Nanobody variants against the toxin RelE

The target is the addiction module toxin RelE from Candidatus Nomurabacteria: MEIRYYTEDILKFILSLEKKSSSSIDRLILLLHKCGNEIKMPYSKALGGGLFELRKLGKRQIRVIYCFHNQEAFILHVFEKKDNLISKQDLDLAKFRKATLA

The starting nanobody, numbered sequentially along its chain, is: QVQLVESGGGLVQAGGSLRLSCAASGRIDSNYTMGWFRQAPGKERDIVAAINLSRGSTYYADSVKGRFTISRDNAKNTVYLQMNSLKPEDTAVYYCNAERVGGGESGGRLSWGQGTQVTVSS

Backbone model:
Amino acid sequence: MEIRYYTEDILKFILSLEKKSSSSIDRLILLLHKCGNEIKMPYSKALGGGLFELRKLGKRQIRVIYCFHNQEAFILHVFEKKDNLISKQDLDLAKFRKATLA
Amino acid sequence: QVQLVESGGGLVQAGGSLRLSCAASGRIDSNYTMGWFRQAPGKERDIVAAINLSRGSTYYADSVKGRFTISRDNAKNTVYLQMNSLKPEDTAVYYCNAERVGGGESGGRLSWGQGTQVTVSS
Repeated sequence: MEIRYYTEDILKFILSLEKKSSSSIDRLILLLHKCGNEIKMPYSKALGGGLFELRKLGKRQIRVIYCFHNQEAFILHVFEKKDNLISKQDLDLAKFRKATLA
Repeated sequence: QVQLVESGGGLVQAGGSLRLSCAASGRIDSNYTMGWFRQAPGKERDIVAAINLSRGSTYYADSVKGRFTISRDNAKNTVYLQMNSLKPEDTAVYYCNAERVGGGESGGRLSWGQGTQVTVSS
């Protein structure tokens, strides 16, 4: 499944992470590319409304929110999770970006 | 930096119409996408409609498609939501939103208005 990024800022954020975190995220994106809709827990979790998260666990908890659009996977938002829940602001941004895919 | 002010909410009978306005202050250019979320009591905030100011492309949630229309005023920094054939389930606080797409290193952040109440009575 082809991987698209909503903006270049998402790629810049991933590249700005230290090498271990960046490599872990790249591996998860590669898994999404290979598995598409069949990607499962613990690597992916449904968030509702057609949104999903890739879960990089460990000391730094990086989350990648994505959706499926026109047979492609779109990476909508990437951020570091600071508590056990995705913040409302991060989720609302992802919802807004998904809505604007044309 | 962008400040958003909604107006046009109110009480209306089912089958009626309302037009919401969102006036943006500050710098708005064609790199912005603007839209509307709504939140009913006890429910999560969810997207209603959006418009990409560069291309004019629009999005509508399935629940409002065919009834609601988002548009912009080219002469003003204003976006409208025309709501027709209103139903009691459309009752919510409606929030205007904006994002400038691209051009920065930070992750995106939505700008939010303070909200306008829409109440549809049966």

All structures and effects here are computed, not measured, and rest on how a structure prediction model scores the interface.

The first variant is T33V/E99Y. The nanobody's Thr33 (CDR1) rests on target Phe96 and Thr100, while its Glu99 (CDR3) touches Phe96 and forms a salt bridge with target Arg97. Computed binding goes down, so the starting design remains the baseline. No reliable pose emerges, though losing the charge pair is a plausible cost.

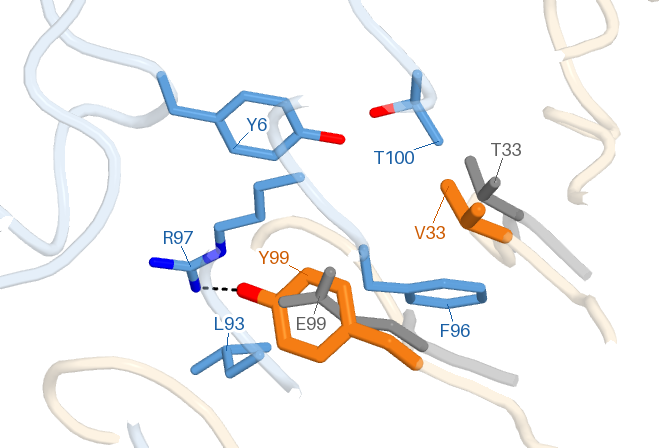
T33V/E99Y near target Tyr6, Phe96, Arg97 and Thr100, with old side chains gray, new ones orange and target residues blue. Each close-up shows one of several predicted models, with close polar atoms joined by dashes; the text follows the consensus of the predictions, so the two can differ.

G104E/L110I changes two CDR3 residues: Gly104 grazes target Asp9, and Leu110 lies against Asp92, Leu93 and Phe96 on a target helix. The pair is predicted to impair binding severely. The binding mode is uncertain, but Glu104 might repel Asp9, or the β-branched isoleucine might fit the helix poorly.

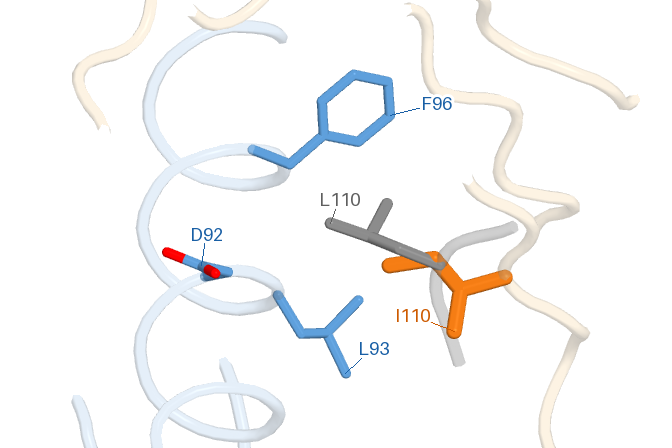
L110I laid onto the baseline pose, beside target Asp92, Leu93 and Phe96.

N52K/G107D replaces Asn52 in CDR2, which has no consistent contact, and Gly107 in CDR3, which skims target Arg97. Computed binding goes up, and this becomes the baseline. Lys52 reaches target Thr100 and hydrogen bonds to its backbone, whereas Asp107 finds no lasting partner. The lysine's length may explain the gain, although neither substitution is tested alone.

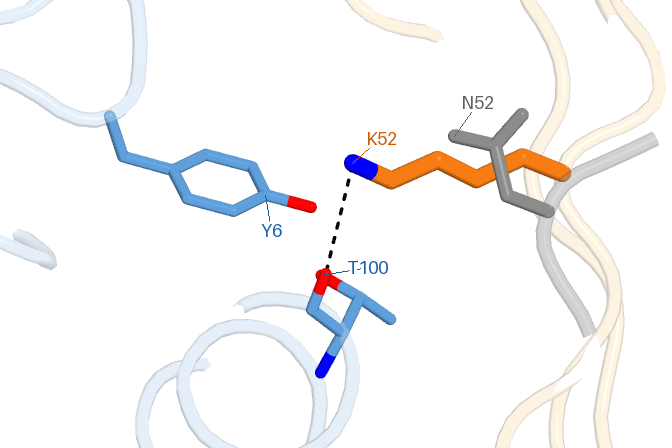
N52K with target Tyr6 and Thr100.

In E99Y/G102N, the outgoing Glu99 touches target Leu93 and Phe96 and pairs with Arg97, while Gly102 in CDR3 has no regular contact. The variant is far inferior by the score and cannot be placed on the target with confidence. Both Tyr99 variants lose ground, suggesting that a bulky neutral ring is a poor substitute for the carboxylate.

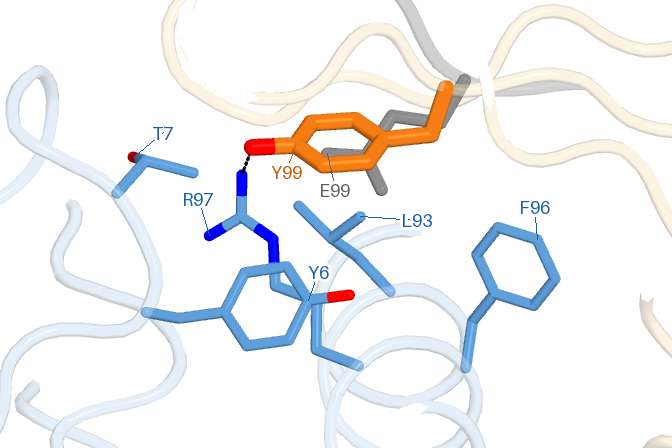
E99Y among target Tyr6, Thr7, Leu93, Phe96 and Arg97.

E105D/L110F shortens CDR3's Glu105, which brushes target Asp9, and enlarges Leu110 over the target helix. It is predicted to destabilize the complex. Asp105 makes no persistent contact, and Phe110 meets the same target residues as leucine did, so the larger ring appears to add little.

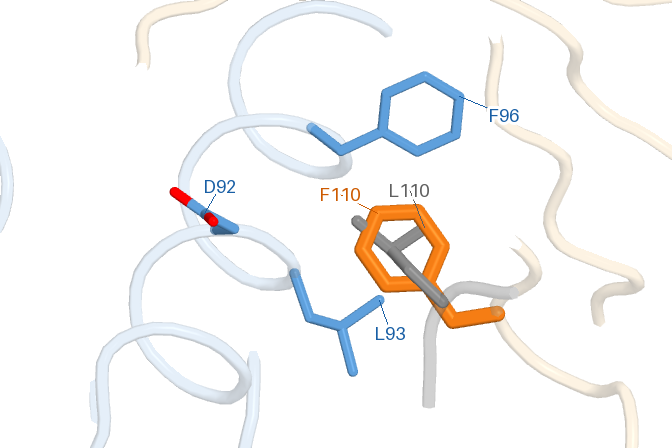
L110F against target Asp92, Leu93 and Phe96.

G35K/V101P alters Gly35 in CDR1 and Val101 in CDR3, which lie at the edge of contact with target Phe96 and Thr7, respectively. Computed binding drops sharply, and no dependable pose is found. Lysine may crowd Phe96, or proline may restrict the loop's backbone unfavorably.

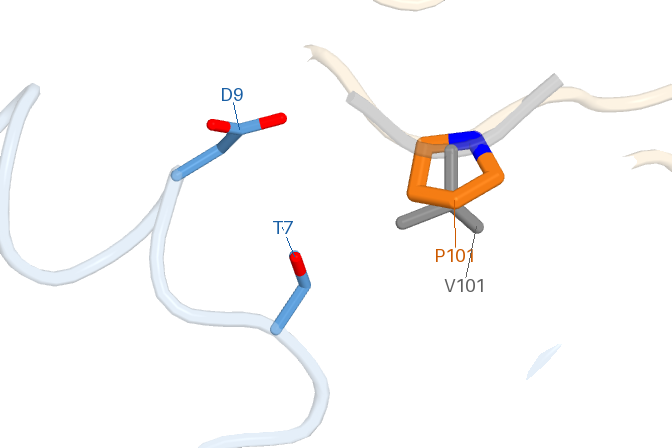
V101P superimposed on the baseline pose, near target Thr7 and Asp9.

G104R/G108Q gives side chains to two CDR3 glycines, Gly104 just touching target Asp9 and Gly108 just touching target His77 and Leu93. The variant is predicted to improve binding and is carried forward as the baseline. Arg104 lies on target Phe13, and Gln108 lightly contacts target His77, Asp90, Leu93 and Arg97, although the nanobody's Lys52 loses its hydrogen bond. Arginine often packs well against aromatic rings, so a wider interface is a possible reason.

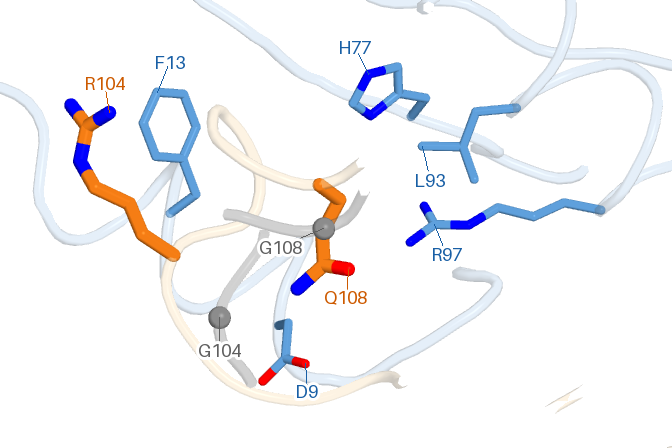
G104R/G108Q with target Asp9, Phe13, His77, Leu93 and Arg97.

K52N/Q108G restores two starting residues, replacing Lys52 on target Thr100 and the loosely engaged Gln108. Computed binding falls a long way. Asn52 has no stable contact and Gly108 only grazes target Leu93, though the nanobody's Glu105 gains a hydrogen bond to the backbone of target Val78. At least one of Lys52 and Gln108 therefore seems to matter, even with Arg104 present.

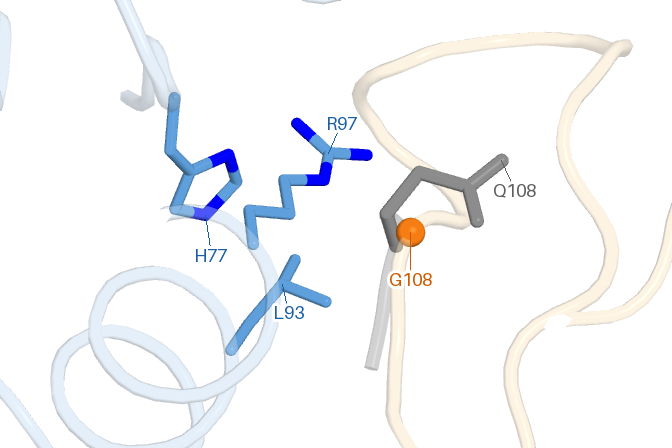
Q108G beside target His77, Leu93 and Arg97.

G35L/G102L puts leucine in place of Gly35, close to target Phe96, and Gly102, whose backbone now hydrogen bonds to target Asp9. This is predicted to destabilize the complex greatly. Without a trustworthy pose the cause is unclear, but either site may lack room for a side chain.

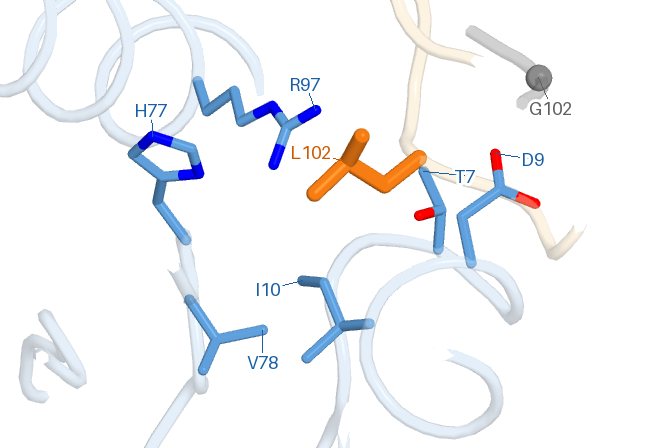
G102L laid onto the baseline pose, with target Thr7, Asp9, Ile10, His77, Val78 and Arg97.

E99G/E105Q removes two CDR3 charges, both paired with target Arg97 in this baseline. Glu105 also hydrogen bonds to target His77 and contacts Asp9, Ile10, Phe13 and Val78. By the score, the result is much inferior. The nanobody shifts: Gly99 scarcely reaches target Phe96, Gln105 holds only Asp9, and the nanobody's Ile47 and Ala50 come off Phe96. The acidic pair probably helps anchor the loop around Arg97.

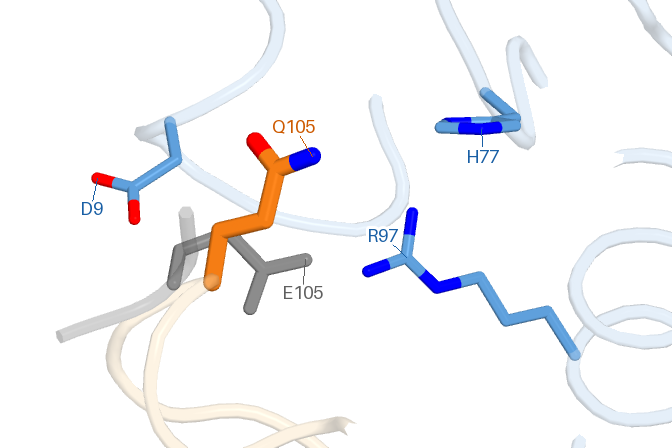
E105Q near target Asp9, His77 and Arg97, with the baseline nanobody laid onto the variant's pose.

T33I/K52M makes two positions more hydrophobic, Thr33 on target Phe96 and Lys52 on target Thr100. Computed binding goes down steeply. Both contacts persist, and Ile33 even adds target Tyr6, so the contacts do not explain the loss.

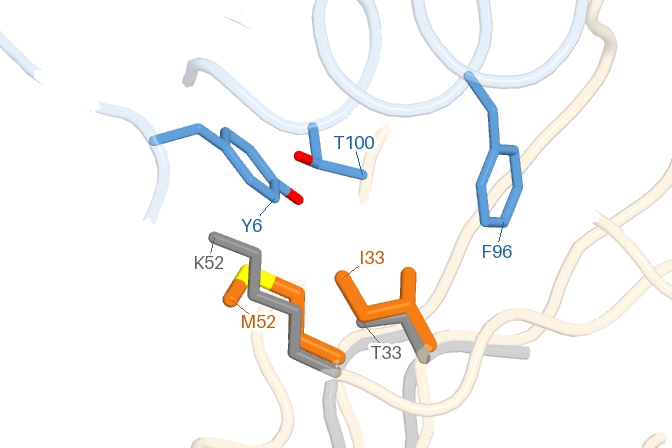
T33I/K52M with target Tyr6, Phe96 and Thr100.

T33N/V101I again changes Thr33 on target Phe96, this time with Val101, which rests on target Thr7. The variant is superior by the score and becomes the baseline. Asn33 hydrogen bonds to target Tyr6 and touches Phe96 and Thr100, while Ile101 also settles against Tyr6. Engaging both the polar and nonpolar parts of that tyrosine may outweigh the contacts that the nanobody's Gly102 and Glu105 lose with target Asp9.

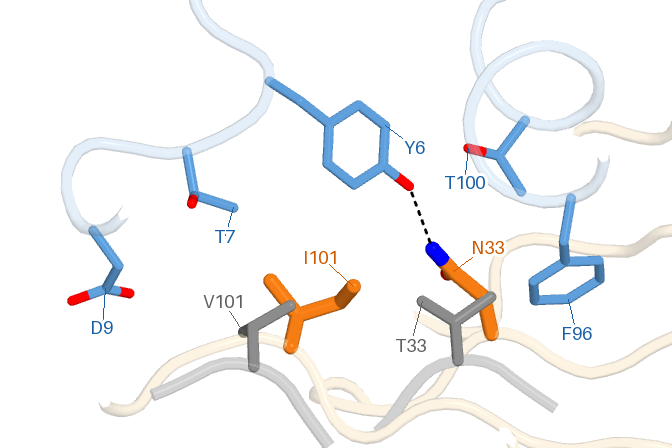
T33N/V101I among target Tyr6, Thr7, Asp9, Phe96 and Thr100.

N97F/L110T changes both ends of CDR3, where Asn97 touches target Phe96 and Leu110 covers target Asp92, Leu93 and Phe96. It is predicted to impair binding heavily. The pose moves, leaving Phe97 without a steady partner and Thr110 only glancing off target Asp9. Added bulk at one site, reduced hydrophobic surface at the other, or both may spoil the fit around Phe96.

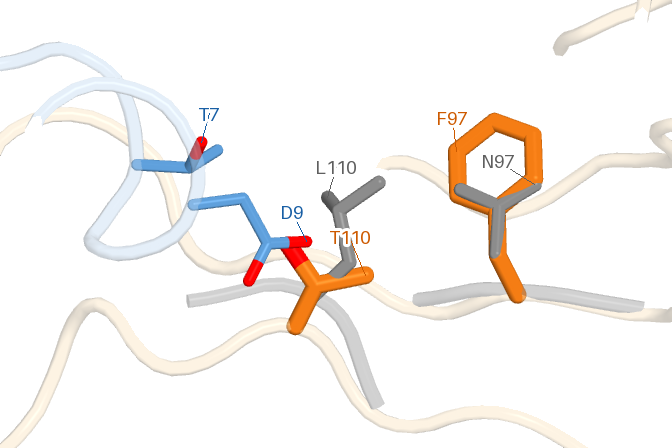
N97F/L110T with target Thr7 and Asp9, the baseline nanobody overlaid on the variant's pose.

G103T/L110H replaces CDR3's Gly103, whose backbone hydrogen bonds to target Asp9, and Leu110 on the target helix. A large fall in computed binding follows. Thr103 loses the hydrogen bond, and His110 keeps target Leu93 and Phe96 but not Asp92. Either loss could contribute, as could placing a more polar ring on hydrophobic residues.

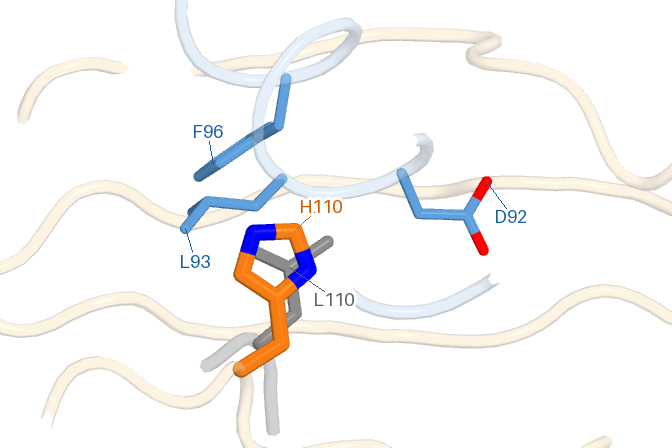
L110H against target Asp92, Leu93 and Phe96.

Y59I/G103Y changes Tyr59 in CDR2, which spans target Ala99 and Ala102, along with Gly103 at target Asp9. The complex is predicted to be much less stable. Tyr103 keeps the backbone hydrogen bond, but Ile59 reaches only Ala102, and the nanobody's Glu105 no longer packs against target His77. The lost packing may be responsible, despite Lys52 regaining its hydrogen bond to target Thr100.

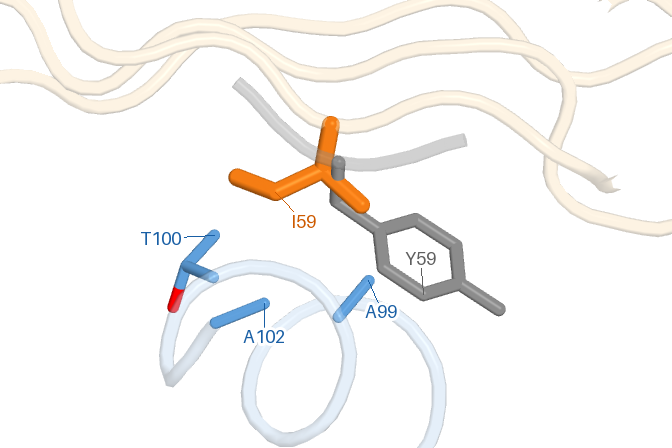
Y59I beside target Ala99, Thr100 and Ala102.

G35S/I101T introduces hydroxyls at Gly35, next to target Phe96, and Ile101, on target Tyr6. The variant is far inferior by the score and yields no convincing pose. Even serine may be too large at position 35, or threonine may offer the tyrosine too little hydrophobic surface.

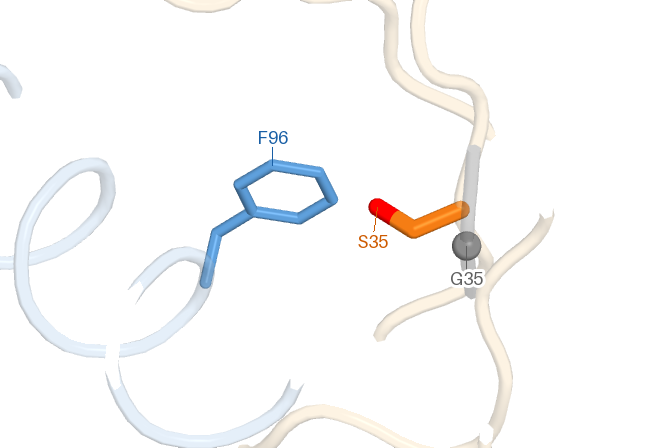
G35S next to target Phe96.

The best design overall carries T33N/N52K/V101I/G104R/G107D/G108Q and is predicted to bind far better than the start: QVQLVESGGGLVQAGGSLRLSCAASGRIDSNYNMGWFRQAPGKERDIVAAIKLSRGSTYYADSVKGRFTISRDNAKNTVYLQMNSLKPEDTAVYYCNAERIGGRESDQRLSWGQGTQVTVSS

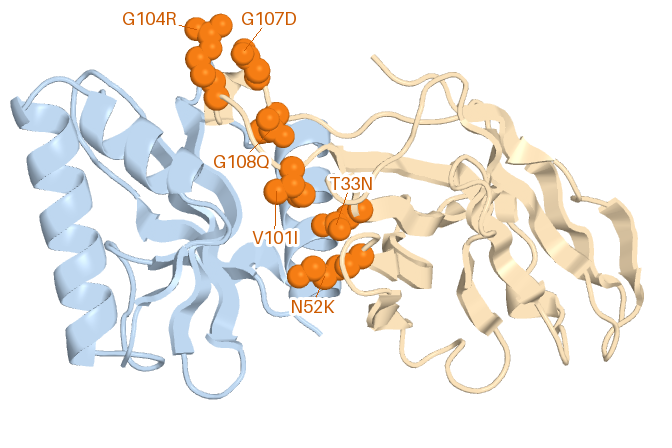
The final complex, with the target pale blue, the nanobody pale orange and side chains that differ from the start as orange spheres.

The predictions favor a binder that surrounds target Phe96 and follows its helix. The nanobody's Phe37, Ile47, Ala50, Asn97 and Leu110 supply that packing, and Tyr59 extends it to target Ala99 and Ala102. Complementary charges flank the patch: nanobody Glu99 and Glu105 pair with target Arg97, and framework Arg45 and Asp46 with target Asp92 and Lys95, respectively. Toward target Tyr6, the favored combination is a hydrogen-bonding amide at nanobody position 33 and a hydrophobic side chain at 101. Long polar side chains at 52 and 108 are also favored as a pair.

Because substitutions come in pairs, the warnings for single positions are inferences. The predictions argue against any side chain at nanobody Gly35, removing the acids that face target Arg97, and replacing nanobody Leu110, even with isoleucine or phenylalanine. They also favor keeping the CDR3 glycines at 102 and 103, where the backbone runs close to target Asp9.